A binder for this site on the CinA C-terminal domain-containing protein from Planctomycetia faces a mixed chemical problem. Helices present acidic and basic side chains among leucines and alanines, while a neighbouring strand offers backbone hydrogen-bonding groups. Covering such a surface takes water away from polar groups, which then need new partners. Every structure and outcome described here is computed, and none is measured.

The target sequence is: MDHDETSGSGDAADGAEILNHLRNSGQQLVLAESCTAGLIAATLAETPGMSQHLCGSLVVYQIPSKLCWLGLPTGTVTESNVVSRETAERMAEGALRQTPHATLAVAITGHLGPGAPPELDGTAWVSILFRGGQAECHQLRLSADTVSSSISLRIQRQRQAVRRTLDLLLASLQSAAEPR

The starting design, a 65-residue minibinder, is: SSYSFESESIDKDGNPVYKYVFVSRFPDEKGKGTYTIRIIISITEDKDGKLSVKVRVSEYYRPNN

The two are predicted to dock like this:
Amino acid sequence: MDHDETSGSGDAADGAEILNHLRNSGQQLVLAESCTAGLIAATLAETPGMSQHLCGSLVVYQIPSKLCWLGLPTGTVTESNVVSRETAERMAEGALRQTPHATLAVAITGHLGPGAPPELDGTAWVSILFRGGQAECHQLRLSADTVSSSISLRIQRQRQAVRRTLDLLLASLQSAAEPR
Amino acid sequence: SSYSFESESIDKDGNPVYKYVFVSRFPDEKGKGTYTIRIIISITEDKDGKLSVKVRVSEYYRPNN
């Protein structure tokens, strides 16, 4: 009970499974991270051999960094839309554009709270985009145990965002591998 | 250990898709590795409100080394 959702070490099994799929499908994964702040990349990097298939992560924490580092036109990401389906899609598209050797992008933007506007508090958007394909965007509603956990709401939600993003990535890799 | 979560997305035709993801991890009986079982239930709602359901179950075994 004492370290289930608060440890990053439990994600090692997910990383090995993801690496197996990336290797078998020949994918080169690039990340664009906002609220997770590079933790998706760090979690994947725990797996030996991941450097063969993880291109890296563009940690675009502020709006100007999203625009500048991902090559997004001025005005397309603002305070009013930074946590949105459209911004997650733009982040994934930008990561692929900036990383010519990548074949697959995953982007995440969200508001971990506390103090977010009520409709955005604990909301994250994940975009998964294979080069040449259409973005698959997911809305996540993150939760926190504020009663029995000593880990802050913000950290709990950040860890959930990482775990759920990796589960969605794995699902997309599995779906892409199925015969049509 | 186990956990679950939901996500919402939109398919290529503009239809809402609701995913329910369940993950369970447990050691094998001899302690030589860990099983991960994933169940993904995808529910798509078309323009008429008709629901279609897809279920994927996967298993992954990771030996301890």

Each step makes a substitution in the parent, meaning the best design so far. The first is R62H, on the binder's fourth strand, where Arg62 lies against the target's helical Ala12, Ala13 and Ala16 and hydrogen-bonds to the Ala12 backbone. The variant comes out far ahead in the prediction and becomes the parent. His62 keeps the alanine contacts without the hydrogen bond, suggesting that a compact, mostly neutral ring suits this patch better than a long, charged chain.

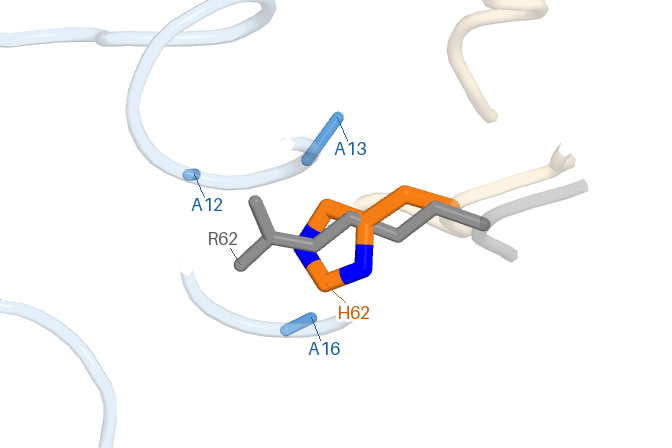
R62H beside target Ala12, Ala13 and Ala16, with the old side chain in gray, the new one in orange and target residues in blue. These views use one predicted model apiece and draw its polar contacts as dashes; the text follows the consensus of the predictions, so the two can differ.

On the same strand, Y60I replaces a tyrosine that rests on target Ala16 and Glu17. In the prediction it falls far behind the parent. Ile60 reaches only Glu17, and the binder's His62 also loses Ala16. The shorter, branched side chain probably cannot cover the helix as the ring does.

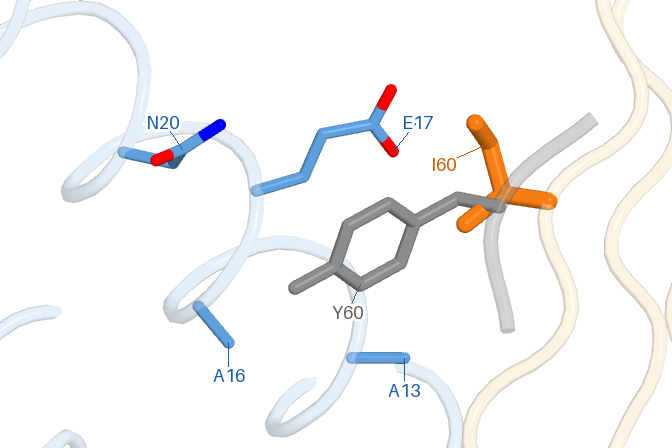
Y60I with target Ala13, Ala16, Glu17 and Asn20.

R25L alters the second strand, where Arg25 touches target Gly10 and forms a salt bridge with Asp14, close to the like charge of target Arg163. This step comes out far behind. Leu25 only grazes target Ser9, Gly10 and Arg163, and the binder's His62 loses target Ala16. Relieving the repulsion apparently does not repay the loss of a polar partner for Asp14.

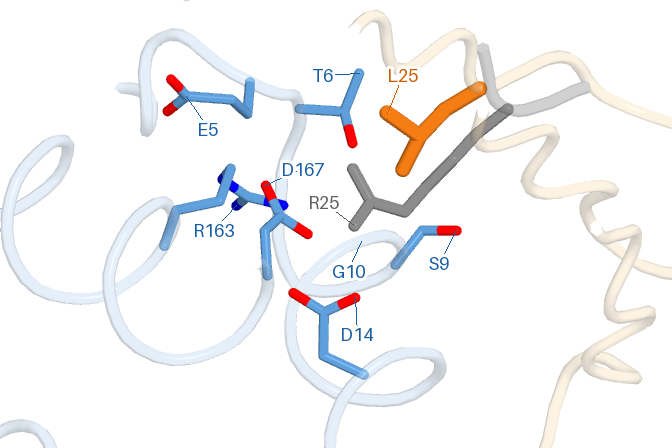
R25L among target Glu5, Thr6, Ser9, Gly10, Asp14, Arg163 and Asp167.

In the third strand, R38Y exchanges an arginine that makes salt bridges with target Asp14, Glu17 and Asp167. The prediction puts the variant far behind and gives it no reliable placement on the target. The clustered carboxylates likely need a positive charge here, which tyrosine cannot supply.

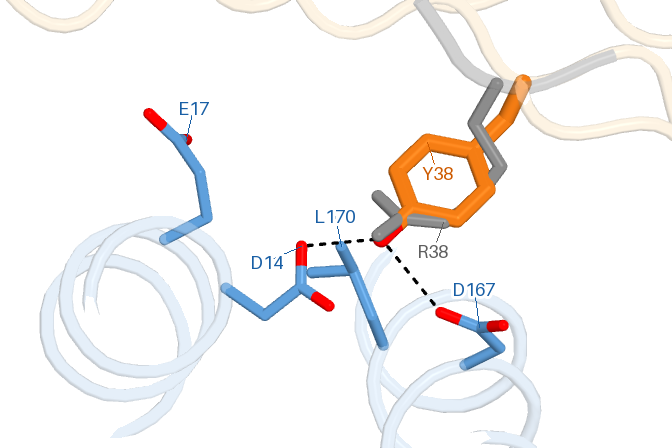
R38Y with target Asp14, Glu17, Asp167 and Leu170.

S58V changes a fourth-strand serine that only brushes target Glu17 and Gln174. It comes out far behind the parent. Val58 settles against Gln174, and the binder's Tyr60 gains a hydrogen bond to the backbone of target Ala16. These added contacts do not explain the setback.

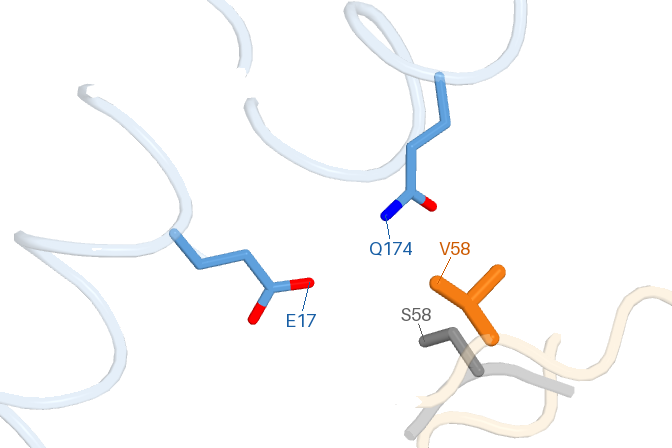
S58V beside target Glu17 and Gln174.

R25Y returns to the binder arginine that meets target Gly10 and pairs with Asp14 near Arg163. The two designs come out about level in the prediction, so the parent is retained. Tyr25 lies against target Gly10, Ala13 and Asp14 and hydrogen-bonds to Asp14 and Arg163. Set beside the leucine result, this suggests that a neutral hydrogen bond can stand in for the salt bridge.

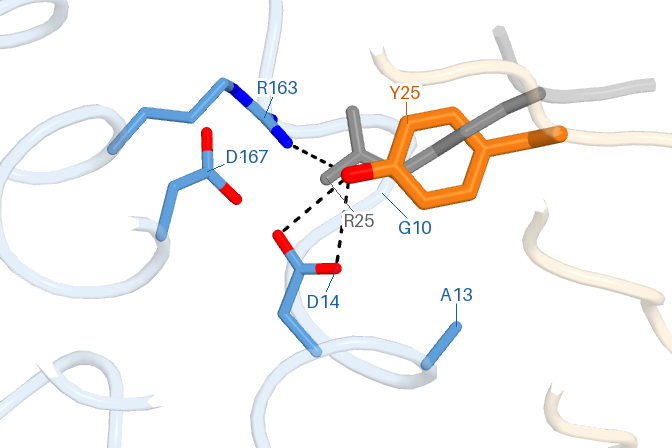
R25Y with target Gly10, Ala13, Asp14, Arg163 and Asp167.

V23E replaces a second-strand valine in marginal contact with target Asp167. The variant lands far behind, and its bound arrangement is uncertain. Repulsion from Asp167 may contribute, as may the loss of a residue well suited to a strand.

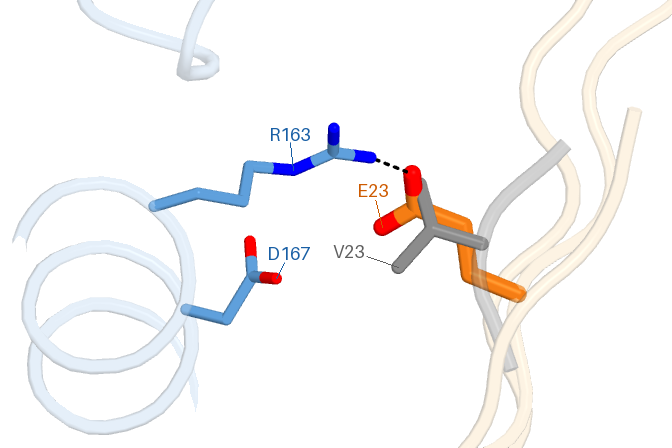
V23E near target Arg163 and Asp167.

On the first strand, F5L changes a phenylalanine nestled against target Leu140, Arg164, Asp167 and Leu168, where strand and helix meet. It comes out far behind in the prediction, which finds no dependable way to dock it. Since leucine is also hydrophobic, the size and flat shape of the phenyl ring probably matter.

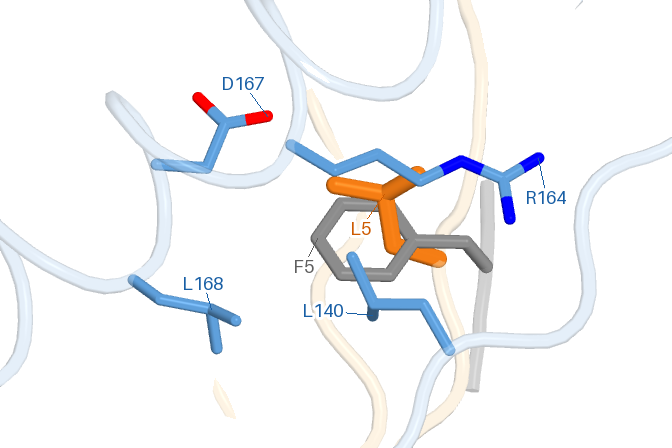
F5L laid onto the parent's pose, with target Leu140, Arg164, Asp167 and Leu168.

Nearby, Y3A substitutes a tyrosine that leans on target Arg163 and Asp167 and hydrogen-bonds to the latter. This design also ends far behind, without a trustworthy position on the target. A methyl group presumably replaces neither the ring's surface nor its hydroxyl.

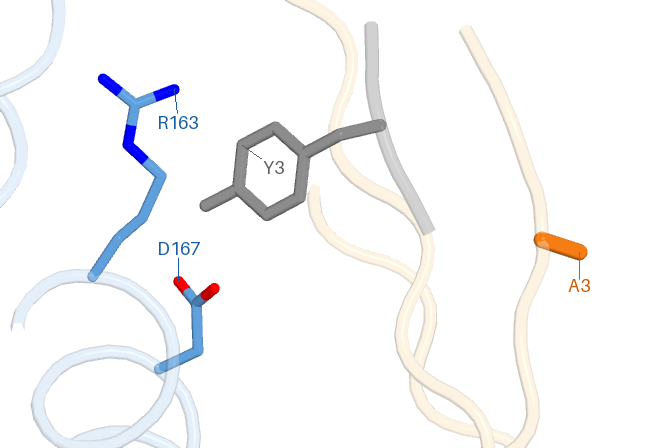
Y3A laid onto the parent's pose, with target Arg163 and Asp167.

R25E reverses the charge of binder Arg25, the partner of target Asp14 and neighbour of Gly10 and Arg163. The prediction places it far behind. Glu25 hydrogen-bonds to the Gly10 backbone, but the salt bridge is gone, and the binder's Tyr3 and His62 lose their packing against target Asp167 and Ala16, respectively. An acid might seem a match for Arg163, yet satisfying Asp14 appears to count for more.

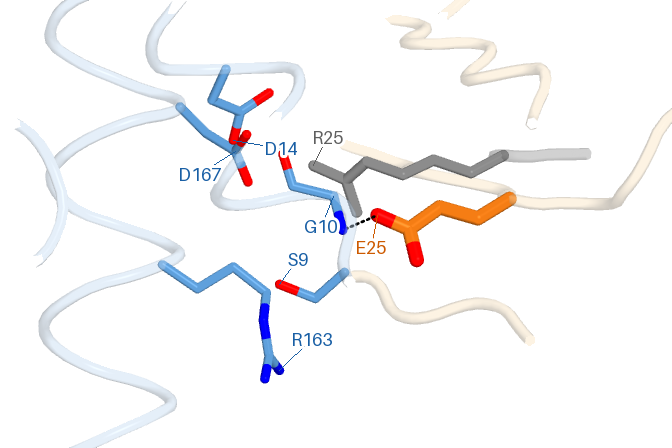
R25E among target Ser9, Gly10, Asp14, Arg163 and Asp167.

S9M lengthens a first-strand residue that sits against target His138. The variant comes out ahead in the prediction and is carried forward, giving the parent R62H+S9M. Met9 retains His138 and also reaches target Glu136. Its flexible, nonpolar chain probably helps by covering more of the target strand.

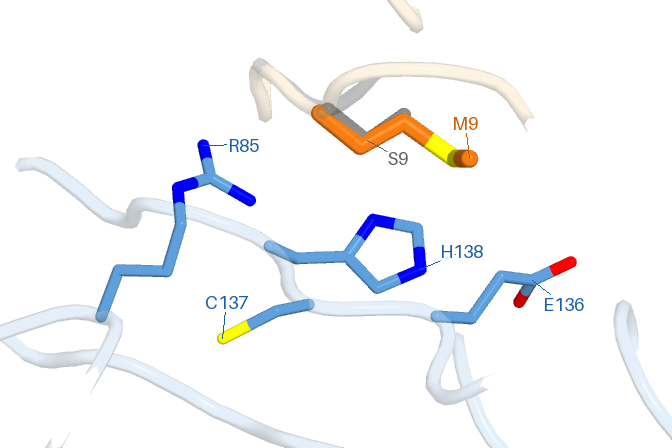
S9M with target Arg85, Glu136, Cys137 and His138.

V23P revisits the binder valine at the fringe of target Asp167. It comes out far behind the new parent, and no convincing complex emerges. Proline lacks an amide hydrogen and restricts the backbone, so it may distort the second strand. Together with the glutamate result, this suggests that Val23 supports the binder's sheet despite its slight contact with the target.

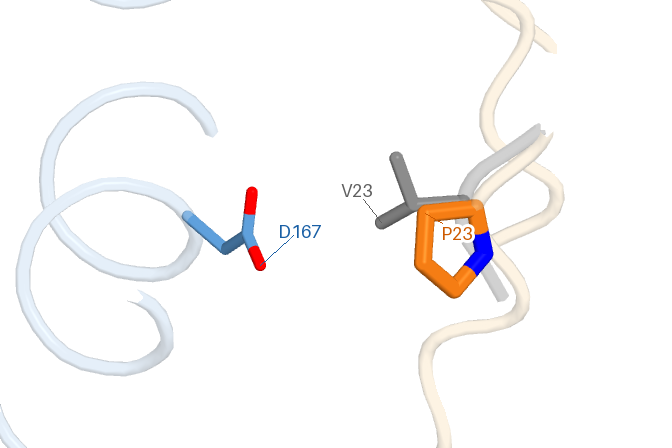
V23P laid onto the parent's pose, beside target Asp167.

Y3V replaces the binder tyrosine that, in the current parent, contacts target Asp2, Glu5, Arg163 and Asp167 and still hydrogen-bonds to Asp167. The prediction leaves it far behind, with its placement unresolved. Valine favours strands but does not rescue what alanine lost, which points to a need for tyrosine's reach, its hydroxyl or both.

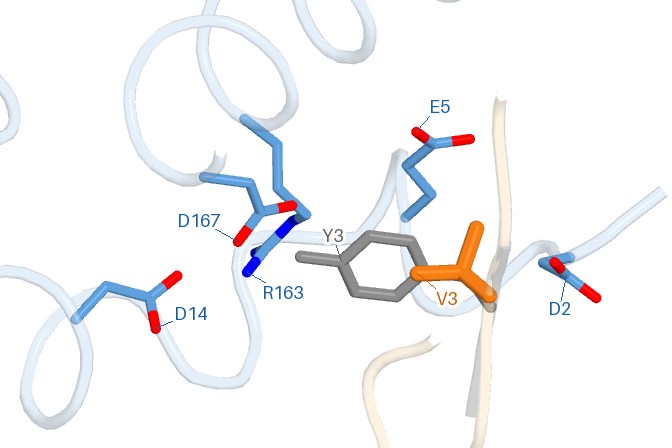
Y3V laid onto the parent's pose, with target Asp2, Glu5, Asp14, Arg163 and Asp167.

F5Y adds a hydroxyl to the binder ring seated among target Leu140, Arg164, Asp167 and Leu168. The variant comes out far behind. Tyr5 keeps Arg164 and Asp167 and hydrogen-bonds to the aspartate, but leaves both leucines. Elsewhere, binder Tyr3 and Ile40 lose their packing against target Asp167 and Ala171, and binder Ser7 loses its hydrogen bond to target His138. Accommodating the hydroxyl seems to draw the ring off its nonpolar seat and disturb the surrounding interface.

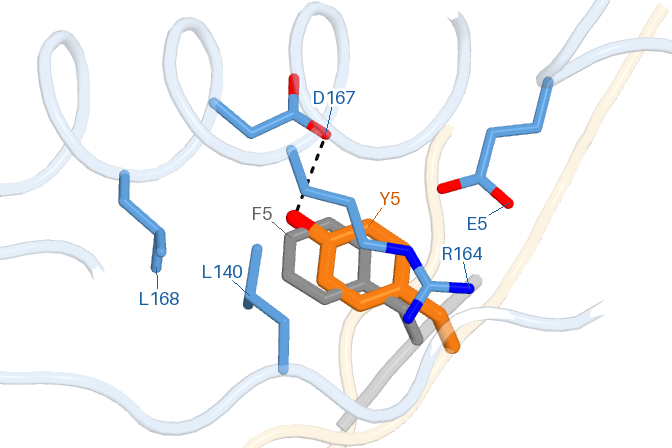
F5Y with target Glu5, Leu140, Arg164, Asp167 and Leu168.

In the second strand, K19F exchanges a lysine that lies against target His138. This step comes out ahead in the prediction, and the parent becomes R62H+S9M+K19F. Phe19 touches the same histidine, so the contacts alone do not account for the gain. A rigid aromatic face may simply fit the imidazole better than a mobile, charged chain does.

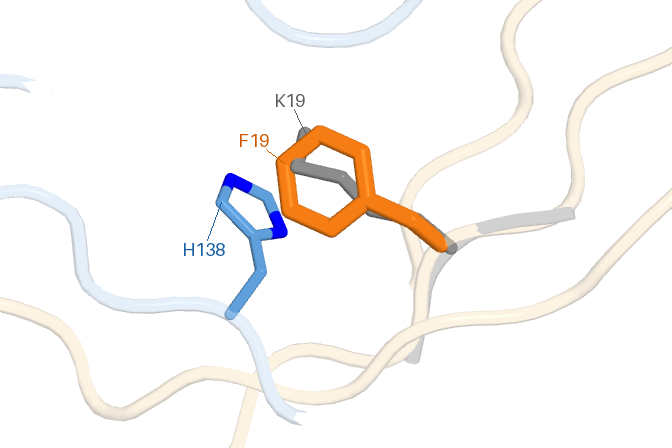
K19F beside target His138.

E8L changes a first-strand glutamate that shares a backbone hydrogen bond with target Gln139 and a salt bridge with target Arg141. It comes out behind the parent. Leu8 preserves the backbone bond but gives up the salt bridge, and binder His62 loses target Ala12. The charge pair probably contributes, while the surviving strand pairing may limit the damage.

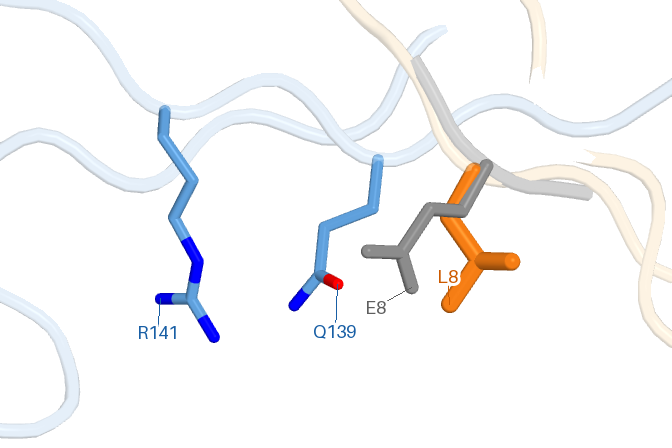
E8L with target Gln139 and Arg141.

Near the binder's amino terminus, S2K replaces a serine with no consistent target partner. The prediction has it roughly even with the parent, which stays in place. Lys2 merely skims target Asp4, and binder Lys54 now lies near the like charge of target Arg180. The new side chain appears too peripheral to matter much.

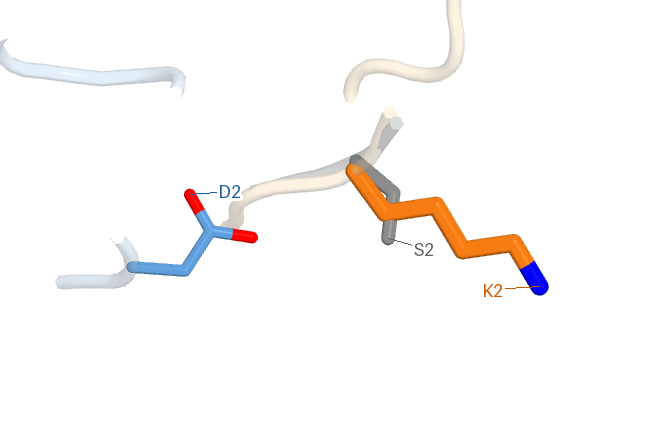
S2K with target Asp2.

R25F puts a phenyl ring in place of the binder arginine that touches target Gly10 and bridges to Asp14 near Arg163. The variant comes out far behind in the prediction. Phe25 rests instead on target His3, and binder His62 loses target Ala16. Tyrosine held level, albeit in an earlier parent, so its hydroxyl is the likely reason that a ring can be tolerated here.

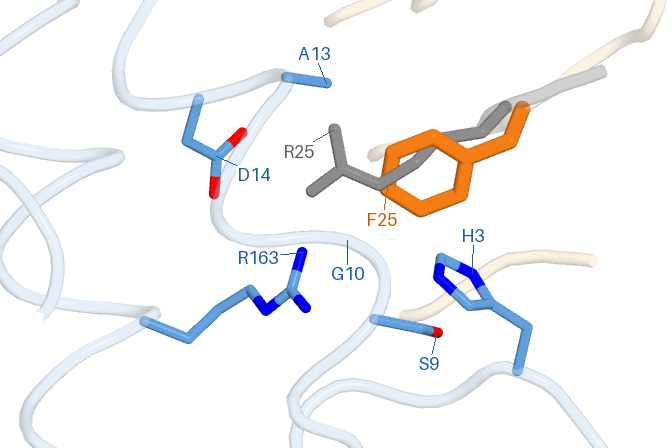
R25F among target His3, Ser9, Gly10, Ala13, Asp14 and Arg163.

The best design overall is R62H+S9M+K19F, which comes out far ahead of the starting design and has a confidently predicted interface.

Its sequence is: SSYSFESEMIDKDGNPVYFYVFVSRFPDEKGKGTYTIRIIISITEDKDGKLSVKVRVSEYYHPNN

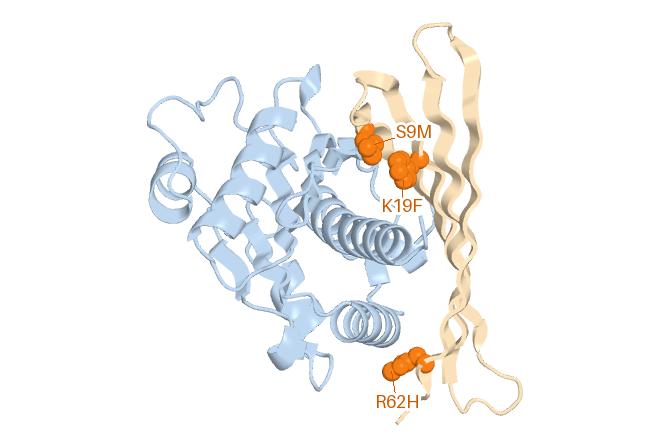
The whole final complex, with the target in pale blue, the binder in pale orange and the side chains changed by R62H+S9M+K19F as orange spheres.

The predictions favour a binder that matches each patch of this target separately. Against the helices, binder Phe5 supplies a nonpolar ring that reaches target Leu140 and Leu168, Tyr3 a ring and hydroxyl for target Asp167, and Arg38 a positive charge for target Asp14, Glu17 and Asp167. Binder position 25 does best with a hydrogen-bond donor that reaches target Asp14, either arginine or tyrosine, while the rings of binder Tyr60 and His62 cover the alanine-rich helix. Along the target strand, the preference is for binder Glu8 opposite target Arg141, and for Met9 and Phe19 around target His138.

The same predictions argue against shrinking the binder's aromatic residues at positions 3, 5 and 60, adding a hydroxyl at position 5, or leaving the target's carboxylates without partners. They also favour keeping binder Val23 and Ser58, a reminder that a residue making little contact with the target is not necessarily free to change.